# Nanobody variants against a quinoa DUF4283 domain-containing protein

The target is a DUF4283 domain-containing protein from Chenopodium quinoa, or possibly one domain of it.

Target sequence: MVFKQTPMWVRLLDVPLKKRSLEVMYDVGEFLGGFIEADESDPLGWRDSLRIKILVDINKPLRRGLFLAMGKNQSRWVDINYERLADF

Starting nanobody (VHH), numbered sequentially along the chain like the target: QVQLVESGGSLVQPGGSLRLSCAASGRTRVIKAMGWFRQAPGKEREFVAAISLSDGSTNYADSAKGRFTLSRDNTKNTVYLQMNSLKPDDTAVYYCAASLLSSRSPTPDRYQYWGQGTQVTVSS

Backbone model:
């Protein structure tokens, strides 16, 4: 039997400061498969990258990044690091 | 996303009791804390109480300690504020709030979701 979804911490790299809010993190998490929680020790990523827990479908290719809308028809690429993927 | 609906606000006499309810709907599994704030006419919104949905721990404003009890329904995203020994100073609109963080913060800007409010009036 193959697991379909698993909770996983991910890091969002180089998110611009003005896009660092709990609302943006929720929206990104929903886009990636389902938001579970923010890292409450550093919820806006001030010391490090933004870190959120999401549901990941392990039967599908993992997304390596996303385009974050910046307004005025501009977007910025954000890399996604999945924690605990060393065994893949 | 998340909607909050308060109920239970009423007119009561001093010394009376009242129970407020707040039901969350929508994507409720992402809510980590819920709480109550109140606002009397001409005053700033004031923290009353909050509960972590992660471990059930509570935080009460000094004005609520010993008189108000915040509890939750384990199977639903519903919280209750039991208010005893009500005083005229408790007259306010009571707002339910919910947070994506489990901290029981007394600061309104830590809460992302708000209800429409329910009026509590304590009058002799």
């Amino acid at each position: 039997m193959v697991f379909k979804q698993t909770p996983m911490w991910v890091r969002l790299l180089d998110v611009p400061l003005k896009k660092r809010s709990l609302e943006v993190m929720y929206d990104v998490g929903e886009f990636l498969g389902g938001f579970i929680e923010a890292d409450e020790s550093d919820p806006l990523g001030w010391r490090d990258s933004l870190r959120i827990k999401i549901l990941v479908d392990i039967n599908k290719p993992l997304r390596r990044g996303l385009f974050l809308a910046m307004g005025k028809n501009q977007s910025r690429w954000v890399d996604i690091n999945y924690e605990r993927l060393a065994d893949f | 996303q998340v909607q909050l609906v308060e109920s239970g606000g009423s007119l009561v006499q001093p010394g009376g009791s009242l129970r407020l309810s707040c039901a969350a709907s929508g994507r409720t599994r992402v809510i980590k804390a819920m709480g109550w704030f109140r606002q009397a006419p001409g005053k700033e919104r004031e923290f009353v109480a909050a509960i972590s949905l992660s471990d059930g721990s509570t935080n009460y404003a000094d004005s609520a300690k010993g008189r108000f009890t915040l509890s939750r329904d384990n199977t639903k995203n519903t919280v209750y504020l039991q208010m005893n020994s009500l005083k005229p100073d408790d007259t306010a609109v009571y707002y339910c709030a919910a947070s994506l963080l489990s901290s029981r913060s007394p600061t309104p800007d830590r809460y992302q979701y708000w209800g429409q409010g329910t009026q509590v009036t304590v009058s002799s």

All structures and effects described here come from computation, and none has been measured by experiment.

## Leu100→Ala

Predicted binding after Leu100→Ala, in the binder's CDR3, is worse than that of the parent sequence (the best design so far, here the starting nanobody). Alanine removes most of a hydrophobic side chain. Neither version has a reliably modelled position on the target, so the loss cannot be traced to a contact.

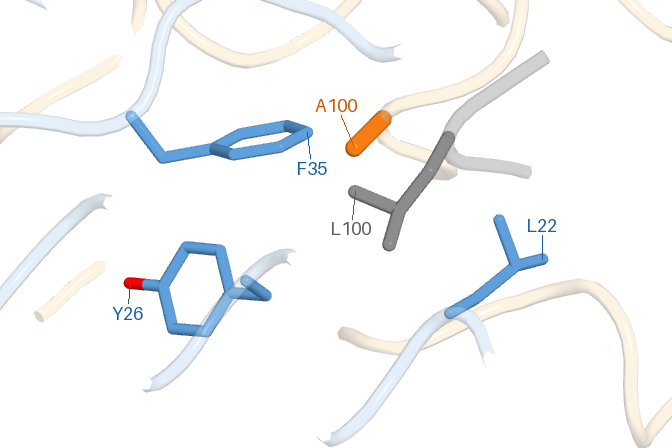
Leu100→Ala near target Leu22, Tyr26 and Phe35, with the old side chain in gray, the new one in orange and target residues in blue. These views use one predicted model apiece and draw its polar contacts as dashes; some don't hold up in repeat predictions, and the text doesn't count them.

## Arg110→Lys

The modelled interface after Arg110→Lys, also in CDR3, is plausibly as stable as before. The replacement keeps the positive charge, and the lysine finds no consistent partner on the target. The starting nanobody remains the parent sequence.

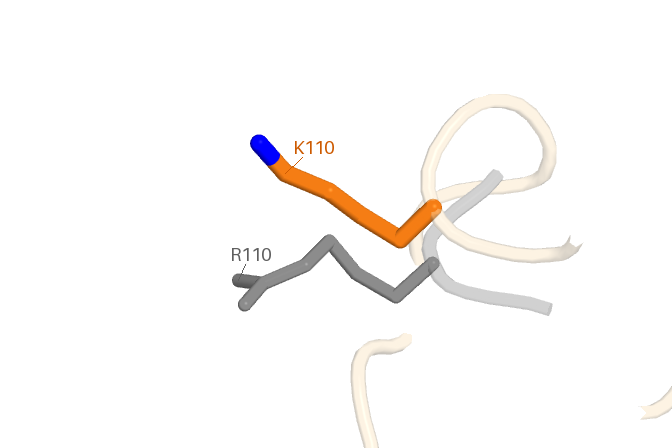
Arg110→Lys, with no target residue close enough to be drawn.

## Leu100→Pro

Leu100→Pro leaves the nanobody a weaker predicted binder and is dropped. Proline restricts the backbone and, like alanine, lacks leucine's reach. The binding position stays uncertain, so the contacts offer no explanation.

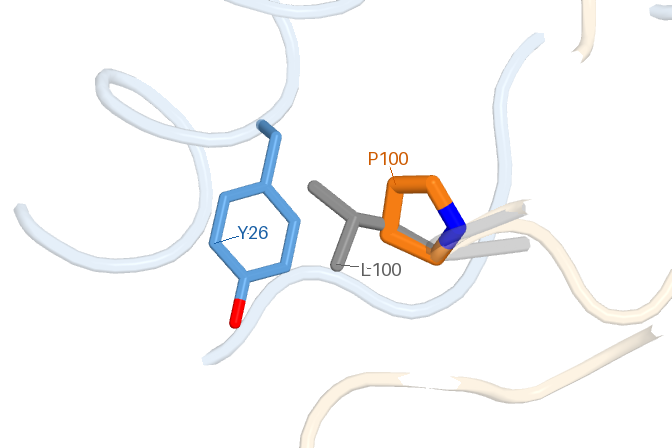
Leu100→Pro near target Tyr26, with the old binder laid onto the new pose.

## Gln112→Leu

With Gln112→Leu in place in CDR3, the binder is predicted to outperform the parent sequence. The glutamine version has no dependable placement, whereas Leu112 rests against Glu23 and Tyr26 on a target helix. A nonpolar side chain probably suits the tyrosine ring and the carbon stem of the glutamate. This variant becomes the parent sequence.

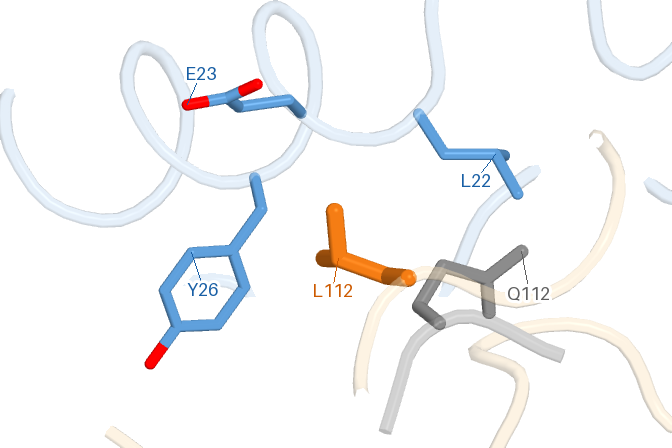
Gln112→Leu beside target Leu22, Glu23 and Tyr26.

## Leu112→Ser

With Leu112→Ser, the binder is expected to bind much less tightly. Serine is short and polar, and without leucine's packing against target Glu23 and Tyr26 the model no longer settles on a placement. This suggests that Leu112 helps anchor the binder, and it is kept.

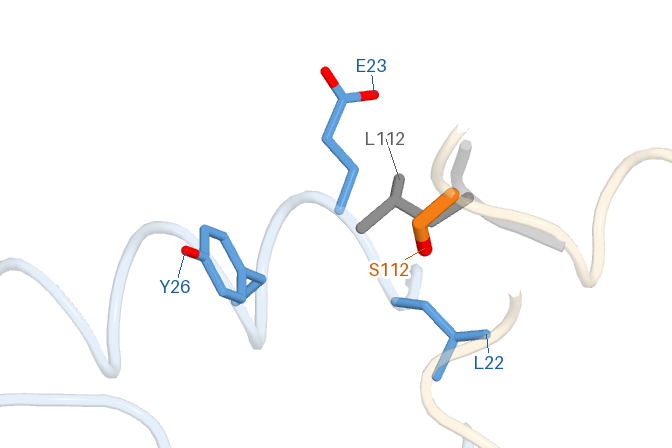
Leu112→Ser beside target Leu22, Glu23 and Tyr26.

## Arg110→Lys in the Leu112 background

Computed binding after Arg110→Lys is again on par with that of the parent sequence. Arginine only grazes target Leu22, Pro43 and Leu44, and lysine brushes Leu22 and Leu44. Such light contact probably leaves little to gain or lose. Arg110 stays.

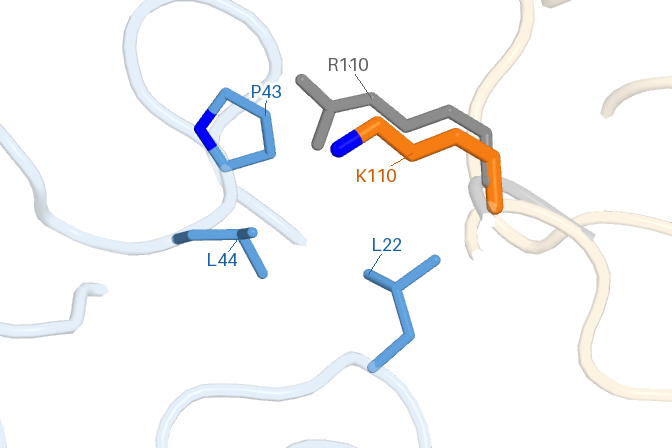
Arg110→Lys near target Leu22, Pro43 and Leu44.

## Ser103→Ala

After Ser103→Ala in CDR3, the predicted interface is plausibly just as stable. Ser103 makes only slight contact with Glu40 in a target loop, while Ala103 hydrogen-bonds to it through the backbone. Elsewhere, binder Leu112 loses its packing on target Tyr26, so gain and loss may cancel. The replacement is not carried forward.

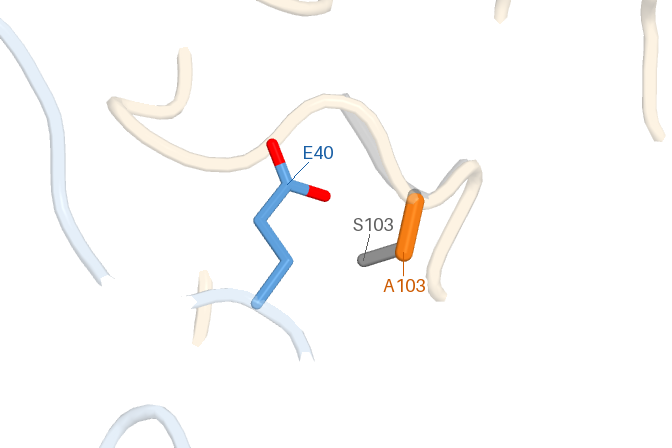
Ser103→Ala beside target Glu40.

## Tyr113→Trp

Tyr113→Trp, in CDR3, makes the nanobody a much stronger predicted binder. The old tyrosine hardly reaches target Tyr26, but tryptophan packs against it. An aromatic side chain with a broad, mostly nonpolar face probably covers the target ring better. The parent sequence now carries Leu112 and Trp113.

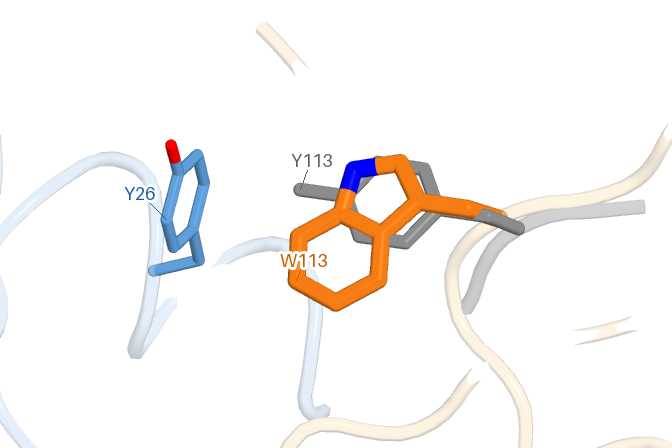
Tyr113→Trp beside target Tyr26.

## Leu112→Tyr

With Leu112→Tyr in place, the binder falls far short of the parent sequence in the predictions. Tyrosine lies against target Glu23 and Tyr26 just as leucine does, so the contacts do not explain the drop. The site may prefer a compact aliphatic group to a rigid ring with a polar tip. Leu112 is retained.

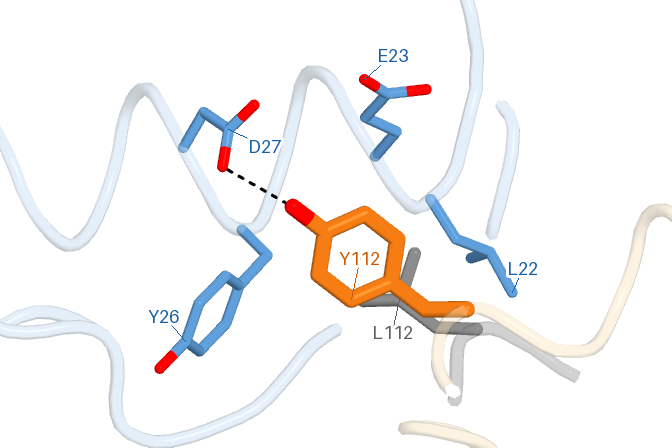
Leu112→Tyr among target Leu22, Glu23, Tyr26 and Asp27.

## Val30→Phe

With Val30→Phe in CDR1, the binder is expected to bind far less tightly. Valine sits against target Tyr26 and Phe35, and phenylalanine keeps both while also reaching Ile36. Binder Arg110 gains packing on target Leu44, but binder Arg27 loses its hydrogen bond to the backbone of target Phe35. The bulky ring may push CDR1 out of position, at a cost the extra contact does not repay. Val30 stays.

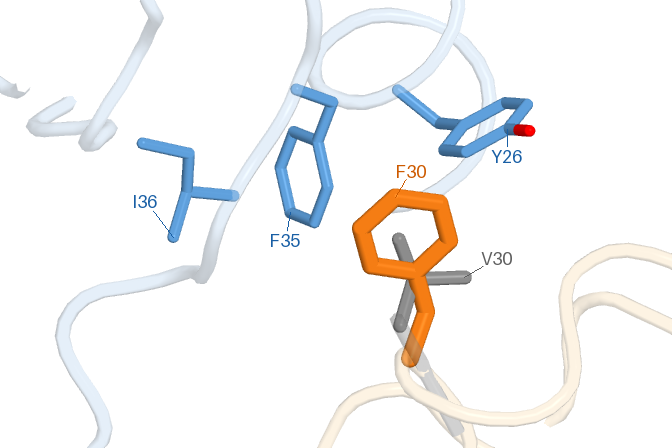
Val30→Phe beside target Tyr26, Phe35 and Ile36.

## Lys32→Asp

Predicted binding after Lys32→Asp, in CDR1, is far worse than that of the parent sequence. Lysine lies at the fringe of target Glu37 and Glu40, whereas aspartate puts a negative charge close to Glu40. Repulsion is the likely cause, showing how a residue with little direct contact can still matter through its charge. The variant is discarded.

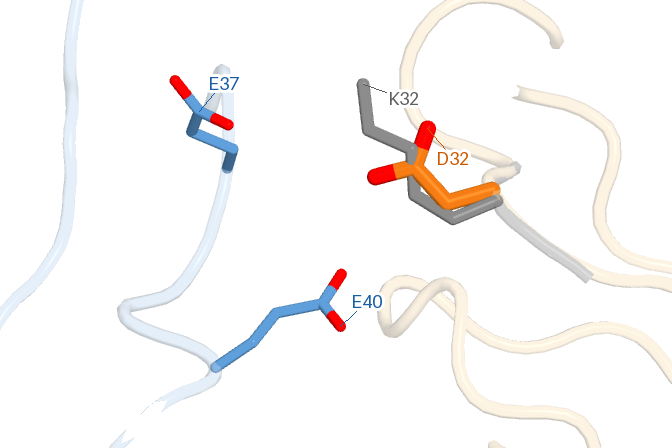
Lys32→Asp near target Glu37 and Glu40.

## Leu101→Ser

The modelled interface after Leu101→Ser in CDR3 is plausibly much less stable. Leucine nestles against target Leu22, Glu40 and Pro43. Serine trades this for a hydrogen bond to Glu40, and binder Leu112 picks up contact with target Leu22. These gains apparently cannot make up for the lost nonpolar packing, and Leu101 is kept.

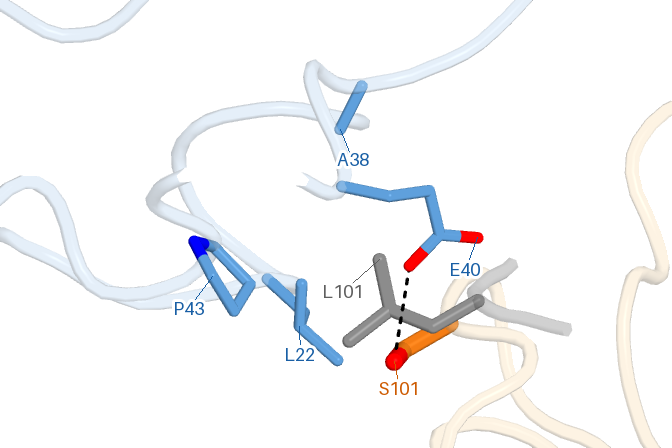
Leu101→Ser among target Leu22, Ala38, Glu40 and Pro43.

## Trp113→His

Trp113→His leaves a weaker binder in the predictions and is not adopted. Where tryptophan lies firmly against target Tyr26, histidine only skims it. Its ring is aromatic but probably too small and polar to do the same job.

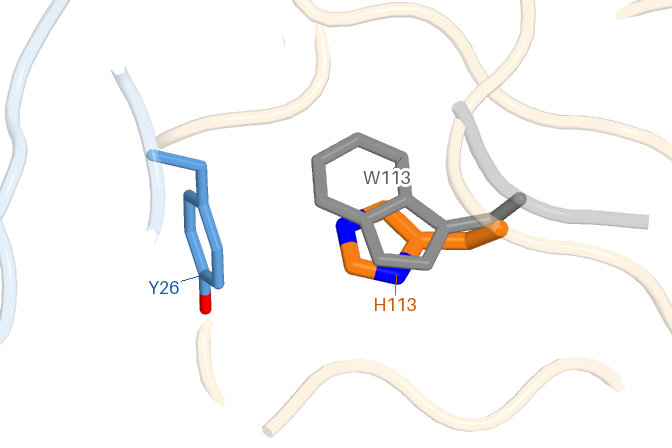
Trp113→His beside target Tyr26.

## Trp113→Leu

With Trp113→Leu in place, the binder is predicted to underperform the parent sequence by a wide margin. The packing on target Tyr26 disappears, and leucine holds no lasting contact with the target. Hydrophobicity alone seems insufficient here without a flat ring. Trp113 remains.

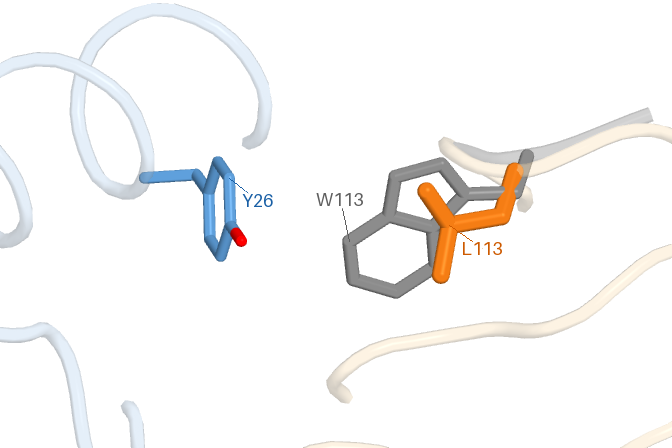
Trp113→Leu near target Tyr26.

## Trp113→Phe

With Trp113→Phe, the binder is expected to bind about as tightly. Phenylalanine preserves the packing against target Tyr26, which suggests that a nonpolar aromatic face matters more than tryptophan's size. The original tyrosine differs from phenylalanine only by a hydroxyl, so that group may be what suits the site poorly. The parent sequence keeps Trp113.

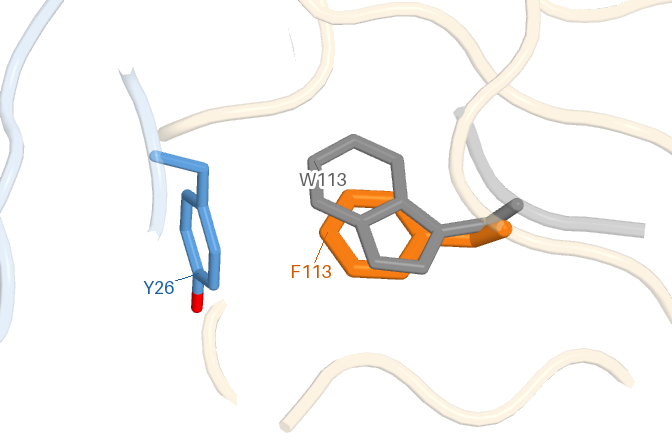
Trp113→Phe beside target Tyr26.

## Arg110→Pro

Computed binding after Arg110→Pro is comparable to that of the parent sequence. Arginine lightly touches target Leu22 and Pro43, and proline brushes only Leu22. Taken with the lysine variants, this suggests that neither charge nor length matters much here. The parent sequence is unchanged.

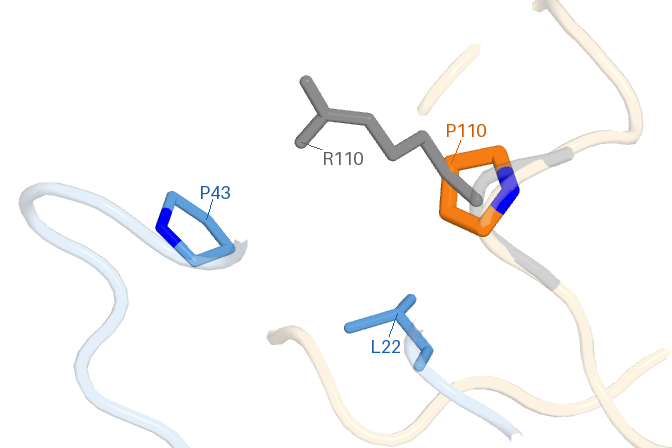
Arg110→Pro near target Leu22 and Pro43.

## Ser102→Asp

After Ser102→Asp in CDR3, the predicted interface is plausibly less stable. Serine hydrogen-bonds to target Glu40 through both backbone and side chain, and aspartate keeps only the backbone bond. A carboxylate normally cannot donate a hydrogen bond as a hydroxyl does, and it may also repel the glutamate. Ser102 stays.

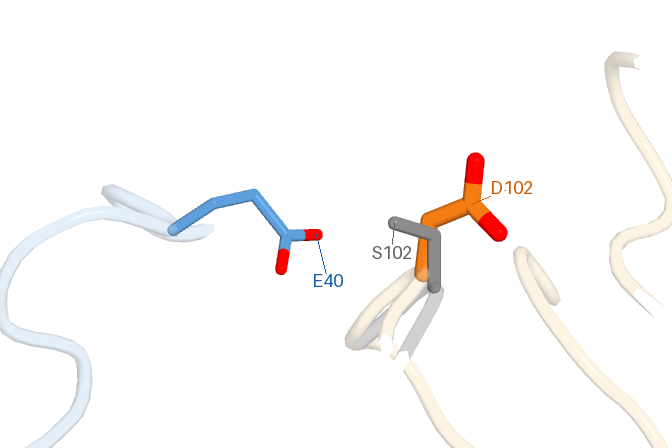
Ser102→Asp beside target Glu40.

## Leu101→Phe

Leu101→Phe leaves the nanobody a weaker predicted binder. Phenylalanine keeps leucine's contacts with target Leu22, Glu40 and Pro43 and adds Ala38, while binder Leu112 gains packing on target Leu22. No lost contact accounts for the result, though the ring may fit the space less comfortably than leucine. The replacement is set aside.

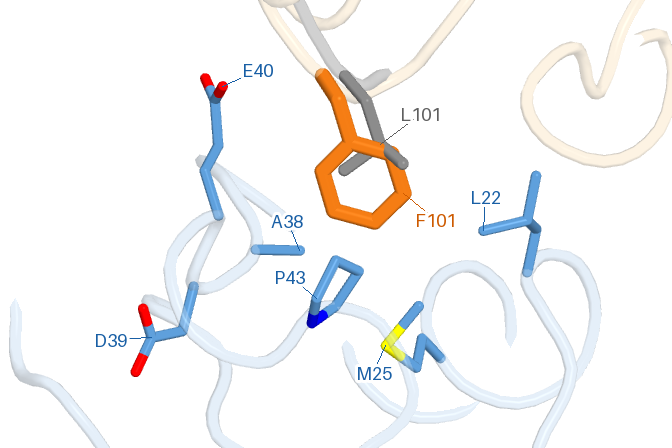
Leu101→Phe among target Leu22, Met25, Ala38, Glu40 and Pro43.

## Leu100→Phe

With Leu100→Phe in place, the binder is predicted to outperform the parent sequence. Leucine contacts target Tyr26 and Phe35, and phenylalanine extends this to Leu22, Met25 and Ala38. Binder Lys32 also forms a salt bridge with target Glu37, and binder Leu112 gains packing on target Leu22. The ring probably fills a hydrophobic hollow between the helix and the nearby strand, which would fit the poorer results for the smaller alanine and proline. Phe100 is carried forward.

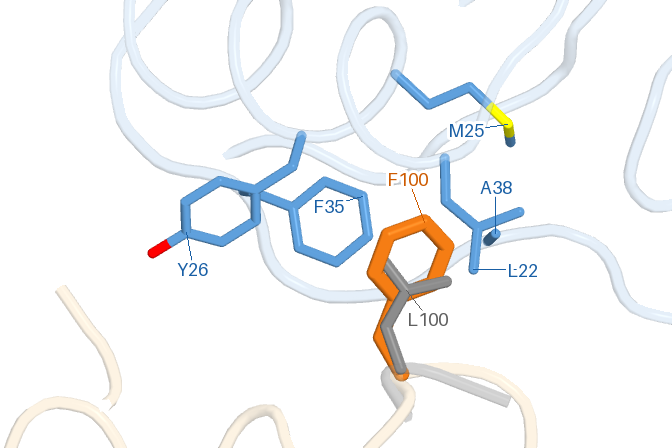
Leu100→Phe among target Leu22, Met25, Tyr26, Phe35 and Ala38.

## The resulting design

The best design overall combines Gln112→Leu, Tyr113→Trp and Leu100→Phe. It is predicted to bind far better than the starting nanobody, and its interface is modelled with confidence.

Final sequence: QVQLVESGGSLVQPGGSLRLSCAASGRTRVIKAMGWFRQAPGKEREFVAAISLSDGSTNYADSAKGRFTLSRDNTKNTVYLQMNSLKPDDTAVYYCAASFLSSRSPTPDRYLWWGQGTQVTVSS

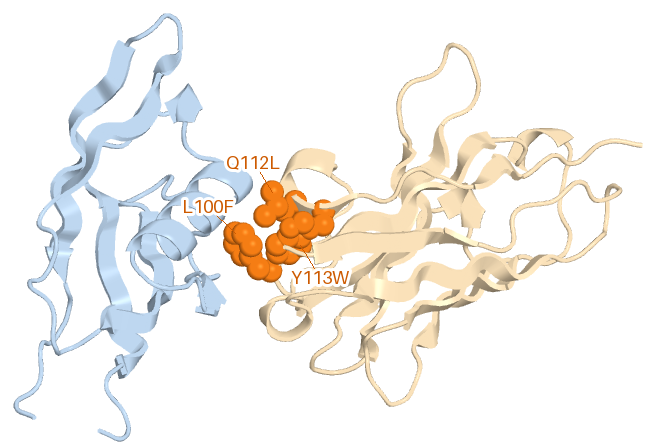
The whole final complex, with the target in pale blue, the binder in pale orange and the side chains that differ from the start as orange spheres.

## What this target wants from a binder

The predictions favor nonpolar CDR3 side chains over the target surface around Leu22, Met25, Tyr26 and Phe35, with a particular shape at each position. Binder position 100 does best with phenylalanine, which reaches across this patch. Position 113 needs a largely nonpolar aromatic, tryptophan or phenylalanine, against target Tyr26. Positions 101 and 112 favor leucine, and both smaller polar and larger aromatic replacements fare worse.

Around this core, the models favor positive charges and hydrogen-bond donors facing the target's glutamates. Binder Lys32 pairs with target Glu37, and binder Ser102 bonds to target Glu40. Binder Arg27, which is never varied, forms a salt bridge with target Glu30 and hydrogen-bonds to Tyr26 and the Phe35 backbone. Nearby, the compact binder Val30 rests on target Phe35. Binder Arg110 lies against target Leu44 in the final model, but its position tolerates lysine or proline in earlier parent sequences, as position 103 tolerates alanine.

The predictions argue against acidic residues at binder positions 32 and 102, small side chains at 100, leucine or the more polar rings of histidine and tyrosine at 113, and bulky rings at 30, 101 and 112. Touching more of the target appears to help only where the side chain fits the space available.